# Fitting a helical minibinder to a DUF86 protein

A loop proline interrupts the mostly helical surface of this bacterial DUF86 domain-containing protein, offering a nonpolar ring for a binder to lean on. The site also includes a hydrophobic pocket, a run of aspartates and outlying lysines.

Target sequence: MNNRDRTVVGKVLDEIAIAESLMQNEDLASFLEDEKLKRAVCMTVINIGELVKNLTESFRLIHAQVPWKAIAGFRDIAAHKYQTLRMEDVYATVSDDFPSLRTMLEAILENE

Starting minibinder, 81 residues: MTKEEYIALLKEVLAILKDAKAEKAREGKVDALGEEILAYARWAIMYIEYLLEEGLYDPDDSEFVYYLKGIRSIARRRAAQ

Computed backbone of the complex, before any changes:
């Protein structure tokens, strides 16, 4: 794995940790009521979407089971369709999908 | 592939993802191939719906086409068992 991909993976893991910290002791109801929290968490998901665009093509092809375009596409959705973005989906992304993404990325770094 | 083939693939995979998601919600579980379909389903559903809503089609996006065909392949294997 080249140094660029290692750096990007590390930064994605940092963003995941930030999002999980922001969500600590929150449930869906408290998340939906907090405008600061929604924007802060949404920004972490946007940042992950931007970061994965910087992965090399070879890295993405080795891990082709991940829909890297769909992850990157969240940034475009948030930028163009924020007013219609369902915050329940943002919450579920962090609560349900980030742990799996973290585990996979940590395994990739460990095998280096 | 043609633009029309790409749109058809998007719609087919969207249905596969939504059907597997609904099955898991209804049954409380799915088999191992169903879990492979669902691994990144939320990301994929959101993005496919965005592409369809906005008319943003890139049939030369070989990376995303590979993912879409992969989901279709898993669904076909699942139906055959």
């Amino acid at each position: 794995m080249n140094n660029r991909d290692r750096t990007v993976v590390g930064k994605v893991l940092d963003e995941i940790a930030i999002a999980e910290s922001l969500m600590q002791n929150e449930d869906l109801a408290s998340f939906l009521e907090d405008e600061k929290l929604k924007r802060a968490v949404c920004m972490t998901v946007i940042n992950i979407g931007e970061l994965v665009k910087n992965l090399t093509e070879s890295f993405r092809l080795i891990h082709a089971q991940v829909p890297w375009k769909a992850i990157a596409g969240f940034r475009d959705i948030a930028a163009h369709k924020y007013q219609t973005l369902r915050m329940e989906d943002v919450y579920a992304t962090v609560s349900d999908d980030f742990p799996s993404l973290r585990t996979m990325l940590e395994a990739i770094l460990e095998n280096e | 592939m043609t633009k029309e083939e790409y749109i058809a693939l998007l719609k087919e995979v969207l249905a596969i993802l939504k059907d597997a998601k609904a099955e898991k919600a209804r049954e409380g579980k799915v088999d191992a191939l169903g879990e492979e379909i669902l691994a990144y389903a939320r990301w994929a559903i959101m993005y496919i719906e965005y592409l369809l809503e906005e008319g943003l089609y890139d049939p030369d996006d070989s990376e995303f086409v590979y993912y879409l065909k992969g989901i279709r392949s898993i669904a076909r294997r699942r139906a055959a068992q």

The binder laid its second helix across the site, with W43 in the pocket, while its third helix met the loop around target P67. Each design was compared with its parent, the best design up to that point. All structures and outcomes here were computed, and none was confirmed by experiment.

## The acidic patch and the proline loop

With R42F/E54K, the modelled interface deteriorated sharply. Binder R42 had formed salt bridges with target D96 and D97, whereas F42 lay against D89 and T93 and made a backbone hydrogen bond to D97. Binder E54 had paired with target K81, but a lysine, carrying the same charge as that partner, found no lasting contact. The cost could not be divided between the substitutions, and neither was kept.

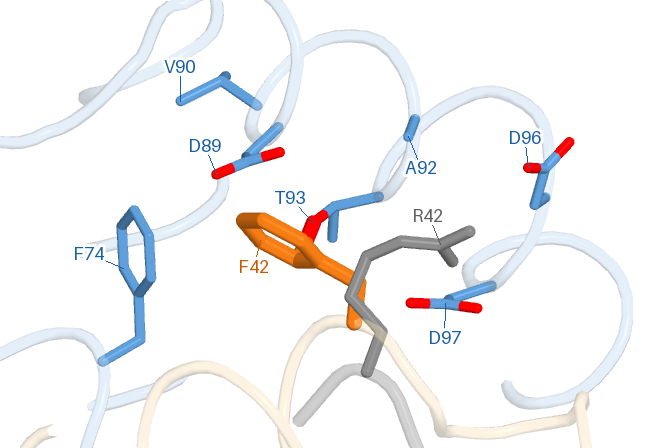
R42F, with the old side chain in gray, the new one in orange and target residues, including D89, T93, D96 and D97, in blue. These views use one predicted model apiece and draw its polar contacts as dashes; the discussion ignores those that don't recur across predictions.

Y67A caused a large deterioration in the modelled interface. The tyrosine had rested on target P67, which alanine no longer reached, and binder Y40, R42 and D61 also lost some packing. Aromatic rings sit well against proline, so this one probably helped seat the third helix.

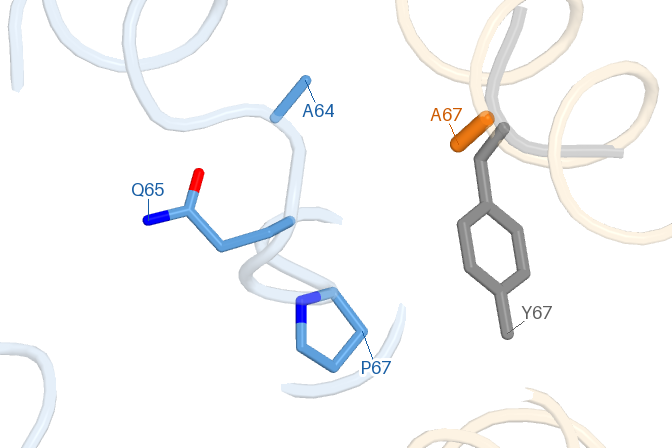
Binder Y67A beside target A64, Q65 and P67.

## Around the target's lysines

The modelled interface improved with F64W, and this design became the parent. Phenylalanine had touched target K69, while tryptophan covered both K69 and A70, suggesting a benefit from its broader nonpolar face. Nearby, binder Y67 gained contact with target Q65, though binder E63 lost its packing against target R60 and sat close to the similarly charged E57.

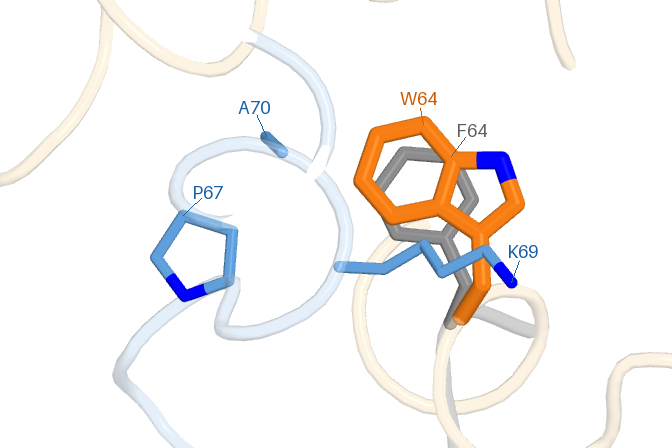
Binder F64W with target P67, K69 and A70.

Y50K/E54M made the modelled interface deteriorate severely. In the parent, binder Y50 lay across target D76, I77 and K81, and binder E54 formed a salt bridge with K81. The variant could not be placed reliably on the target, so its contacts were unknown. Removing a ring and an acid while adding positive charge near a target lysine was a plausible cause.

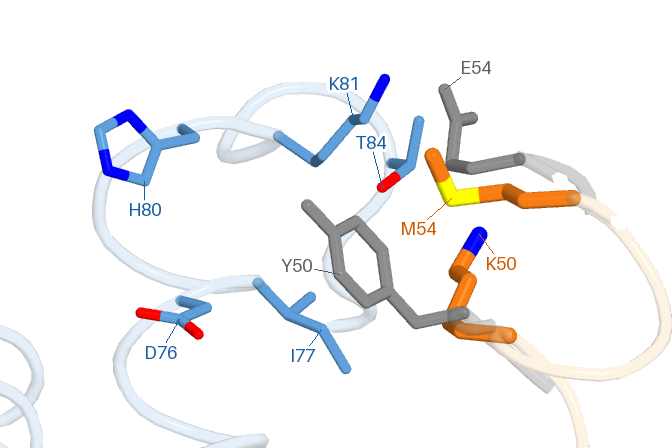
Binder Y50K/E54M near target D76, I77, H80 and K81.

## The pocket and its rim

Y40N/R42F improved the modelled interface, and both substitutions were carried forward. Binder Y40 had spanned target Q65, V66 and P67, of which asparagine retained only P67. Binder F42 gave up the arginine's salt bridges but lay along target A92, T93, D96 and D97, and binder residues 41 to 43 all gained backbone hydrogen bonds to D97. Binder W43 also reached target I48.

A closer seating of the helix may have outweighed the lost charge pairs, although neither substitution was tested alone. R42F was evidently acceptable in this setting, which cast some suspicion on its earlier companion, E54K.

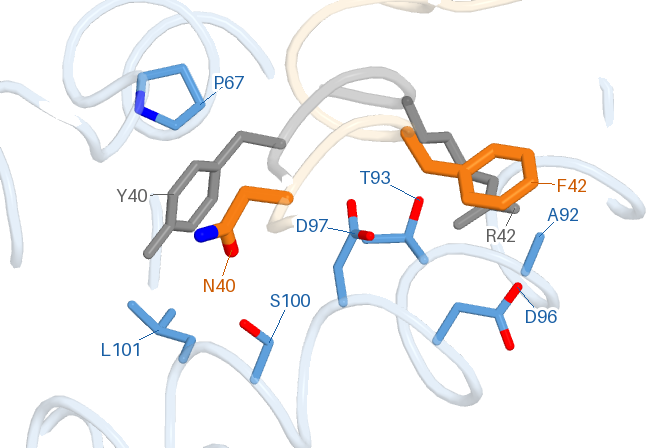
Binder Y40N/R42F among target P67, A92, T93, D96 and D97.

With N40K/M46H, the modelled interface deteriorated steeply. Lysine only grazed target P67, and histidine kept the methionine's contacts with target F74 and D89 but lost T93. Binder A41 also lost its hydrogen bond to target D97, and binder F42 came away from target A92 and T93. A charge by the proline, or a rigid polar ring in place of flexible methionine, may have unsettled the helix.

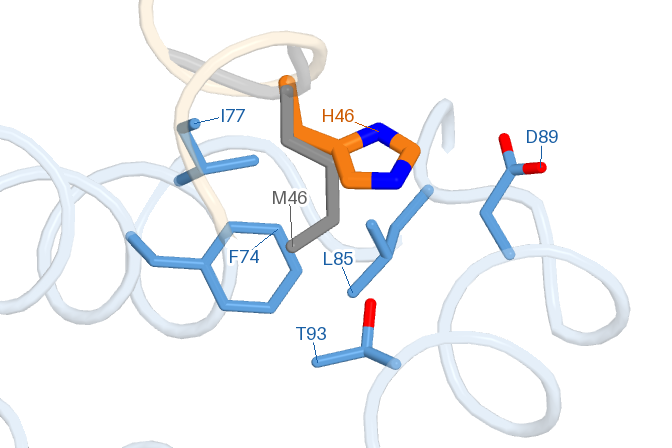
Binder M46H facing target F74, D89 and T93.

W43F left the modelled interface essentially unchanged. Phenylalanine missed target I48 but still met V45, I71, F74, T93, D97 and F98, and the backbone hydrogen bond to D97 survived. The smaller aromatic ring apparently filled this largely hydrophobic pocket well enough. The parent kept its tryptophan.

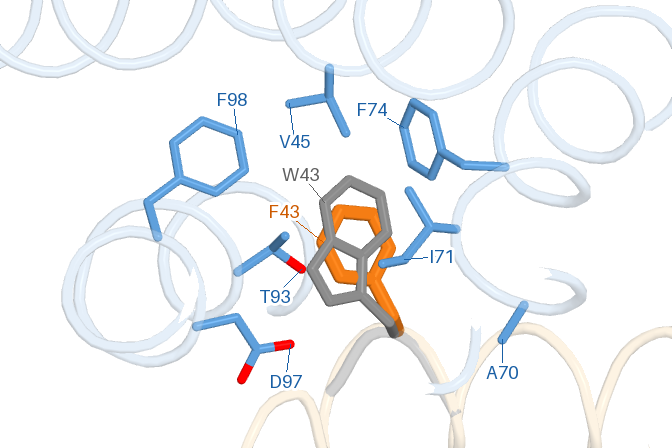
Binder W43F surrounded by target V45, I71, F74, T93 and F98.

## The helix between the lysines

A large deterioration of the modelled interface followed Y47I. Tyrosine had stretched over target K69, A70 and G73, while isoleucine exchanged K69 for I77, and binder W43, M46 and Y67 each lost a partner. Glycine leaves a shallow hollow on a helix, and a flat ring probably covered target G73 better than a branched side chain could.

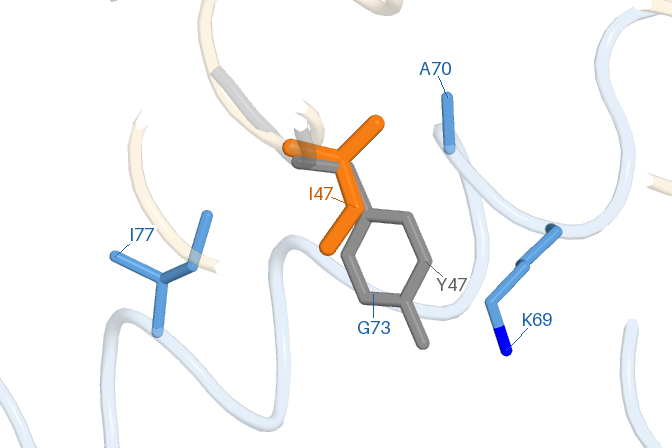
Binder Y47I over target K69, A70, G73 and I77.

The modelled interface held steady with D61E, which was not adopted. In this binder loop, aspartate had formed a salt bridge with target K69; the longer glutamate kept the contact without the bridge. Binder E63 meanwhile regained packing against target R60. Either that compensated, or the bridge had contributed little, as is common for exposed charge pairs.

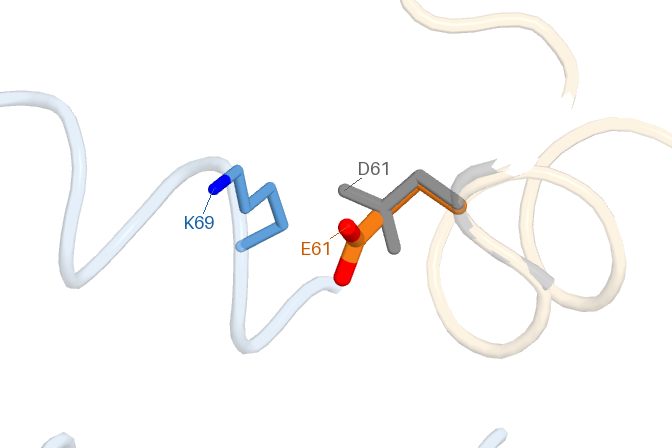
Binder D61E next to target K69.

For A39T/Y50Q, the modelled interface deteriorated greatly. Binder position 39 stayed peripheral, with threonine skimming target S100 and M104 where alanine had skimmed S100. At position 50, glutamine retained target I77 but lost the tyrosine's contacts with D76 and K81. That shrunken footprint looked the likelier cause, though an effect of threonine, which favors helices less than alanine, could not be excluded.

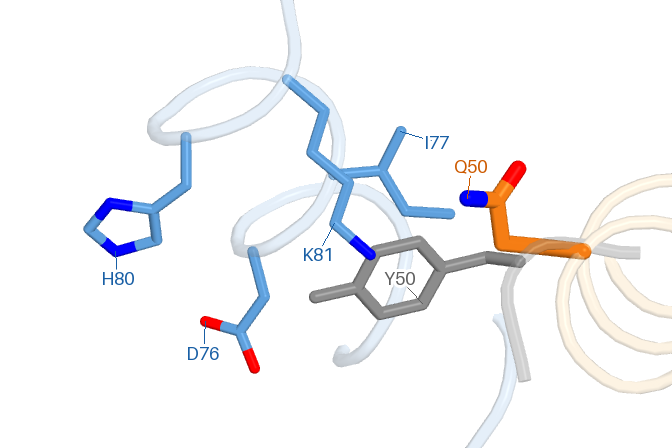
Binder Y50Q alongside target D76, I77, H80 and K81.

## From the acidic patch to the loop's edge

F42L made no appreciable difference to the modelled interface, so phenylalanine stayed. Leucine no longer lay against target D96 and D97, but preserved the contacts with A92 and T93 and the backbone hydrogen bond to D97. Those shared features seemed sufficient without a ring.

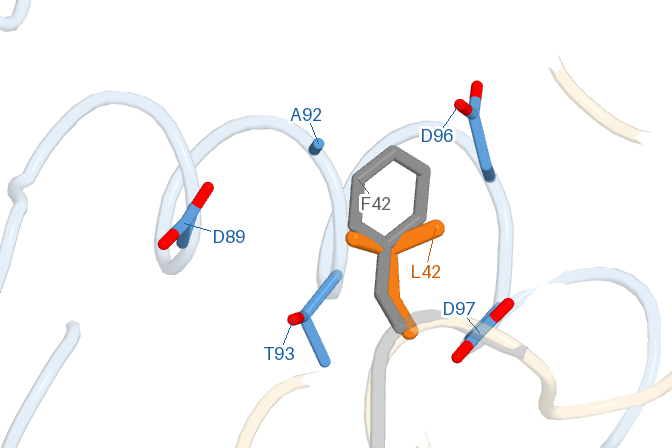
Binder F42L with target A92, T93, D96 and D97.

After A41G/Y66G, the modelled interface was about level with the parent's, and neither glycine was retained. Binder position 41 kept its hydrogen bond to target D97, a backbone interaction that needs no side chain. Position 66 lost its contact with target A64, suggesting that this outlying tyrosine added little.

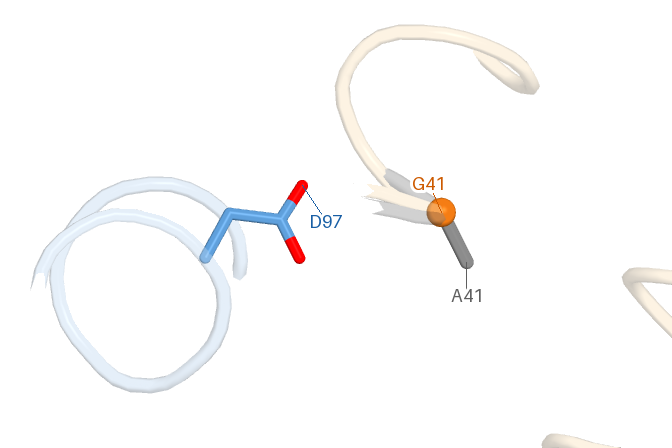
Binder A41G beside target D97.

A41G/Y67K led the modelled interface to deteriorate. Tyrosine had covered target Q65, V66 and P67; lysine still touched P67 and hydrogen-bonded to the backbone of A64 and Q65. This time binder G41 lost its bond to target D97, and binder N40, F42 and W43 shed some packing. Since A41G had just been tolerated, the missing ring was the stronger suspect, but the substitutions may have acted together.

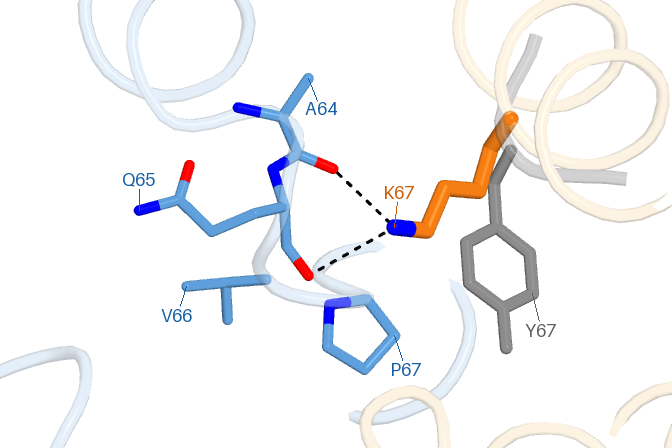
Binder Y67K along target A64, Q65, V66 and P67.

## Between the pocket and the proline

The modelled interface deteriorated with W43V/M46A. Valine touched target A70 and I71 and kept the backbone bond to D97, but fell short of V45, I48, F74, T93 and F98. Alanine gave up the methionine's contacts with target F74, D89 and T93 and merely brushed I77. Together, the shorter side chains probably left the pocket and its rim underfilled.

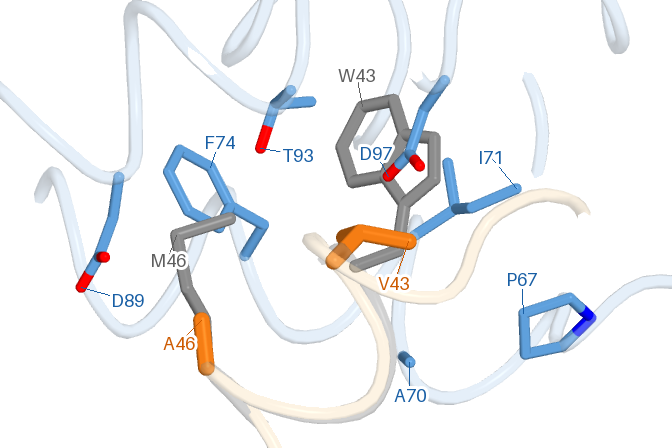
Binder W43V/M46A among target A70, I71, F74, D89 and T93.

N40Y/Y67W brought an improvement in the modelled interface and became the parent. The restored binder Y40 reached beyond target P67 to V66, S100 and L101. Binder W67 lost target V66 but lay against Q65 and P67 and hydrogen-bonded to the Q65 backbone, as tryptophan's ring NH allows.

Binder A39 also gained a backbone hydrogen bond to target S100, while binder W43 traded target V45, I48 and F74 for A70 and L101. Flanking the proline with large rings plausibly helped, though the credit belonged to the pair.

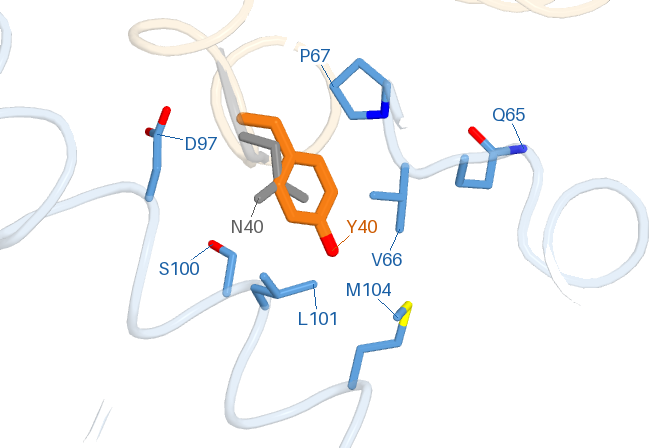
Binder N40Y with target V66, P67, S100 and L101.

With Y40V/W64L, the modelled interface deteriorated. Valine met target P67, I71 and D97 but lost V66, S100 and L101, and binder A39 lost its bond to target S100. Leucine touched only target K69, giving up the A70 contact that tryptophan had supplied. Shorter reach at either position could have been responsible.

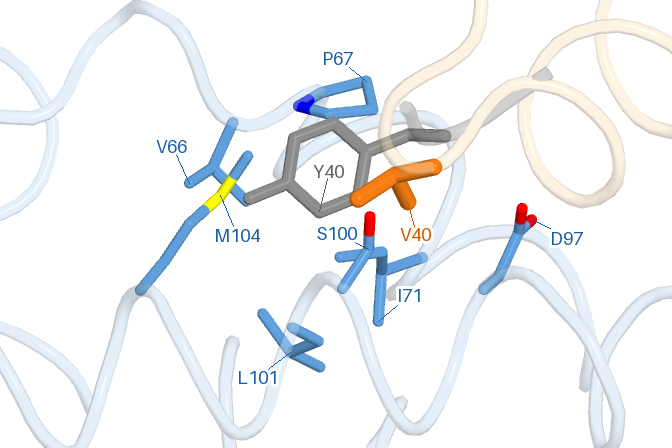
Binder Y40V near target V66, P67, I71, D97 and S100.

Y40N/M46T produced a deterioration in the modelled interface. Asparagine again touched only target P67, and threonine kept target F74 but lost D89 and T93. The bond from binder A39 to target S100 disappeared, and a new salt bridge from binder K21 to target D96 evidently did not compensate. Asparagine had served in an earlier parent, but with different neighbors, so the blame could not be assigned to threonine alone.

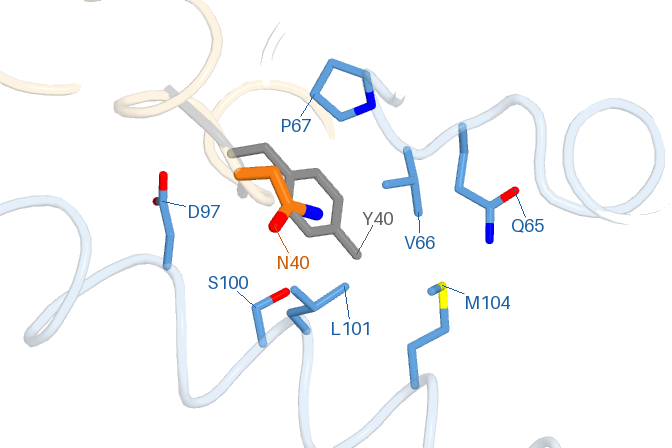
Binder Y40N beside target V66, P67, S100 and L101.

## The interface as a whole

The best design overall came from N40Y/Y67W and differed from the start by R42F/F64W/Y67W. Its modelled interface was greatly improved over the starting one and was predicted with confidence.

Final sequence: MTKEEYIALLKEVLAILKDAKAEKAREGKVDALGEEILAYAFWAIMYIEYLLEEGLYDPDDSEWVYWLKGIRSIARRRAAQ

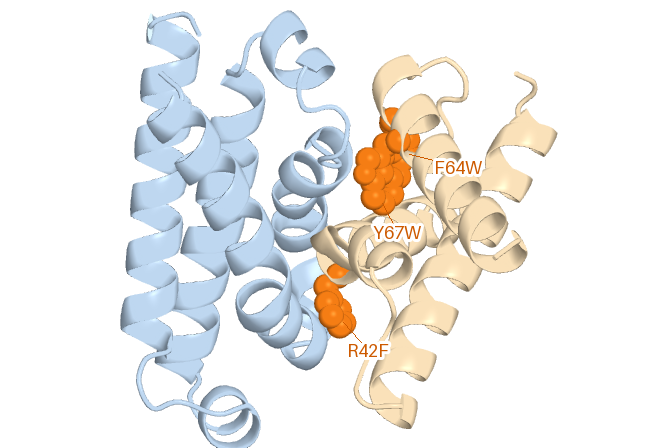
The final complex, with the target in pale blue, the binder in pale orange and side chains that differ from the start as orange spheres.

The predictions favored a binder rich in aromatic side chains. On its second helix, that meant tryptophan or phenylalanine at 43 for the pocket, tyrosine at 47 over target G73, and phenylalanine or leucine at 42 against target A92 and T93, with the nearby backbone hydrogen-bonded to target D97. On its third helix, they favored tryptophan at 64 over target K69 and A70, and a large ring at 67 against target P67. Binder Y40, M46, Y50 and E54 also looked worth keeping, although that evidence came only from paired substitutions.

Binder positions 61 and 66 appeared more forgiving. The changes to avoid, on these predictions, were removing the rings at binder positions 47, 50 or 67, shrinking 43 and 46 together, and placing positive charge opposite target K81.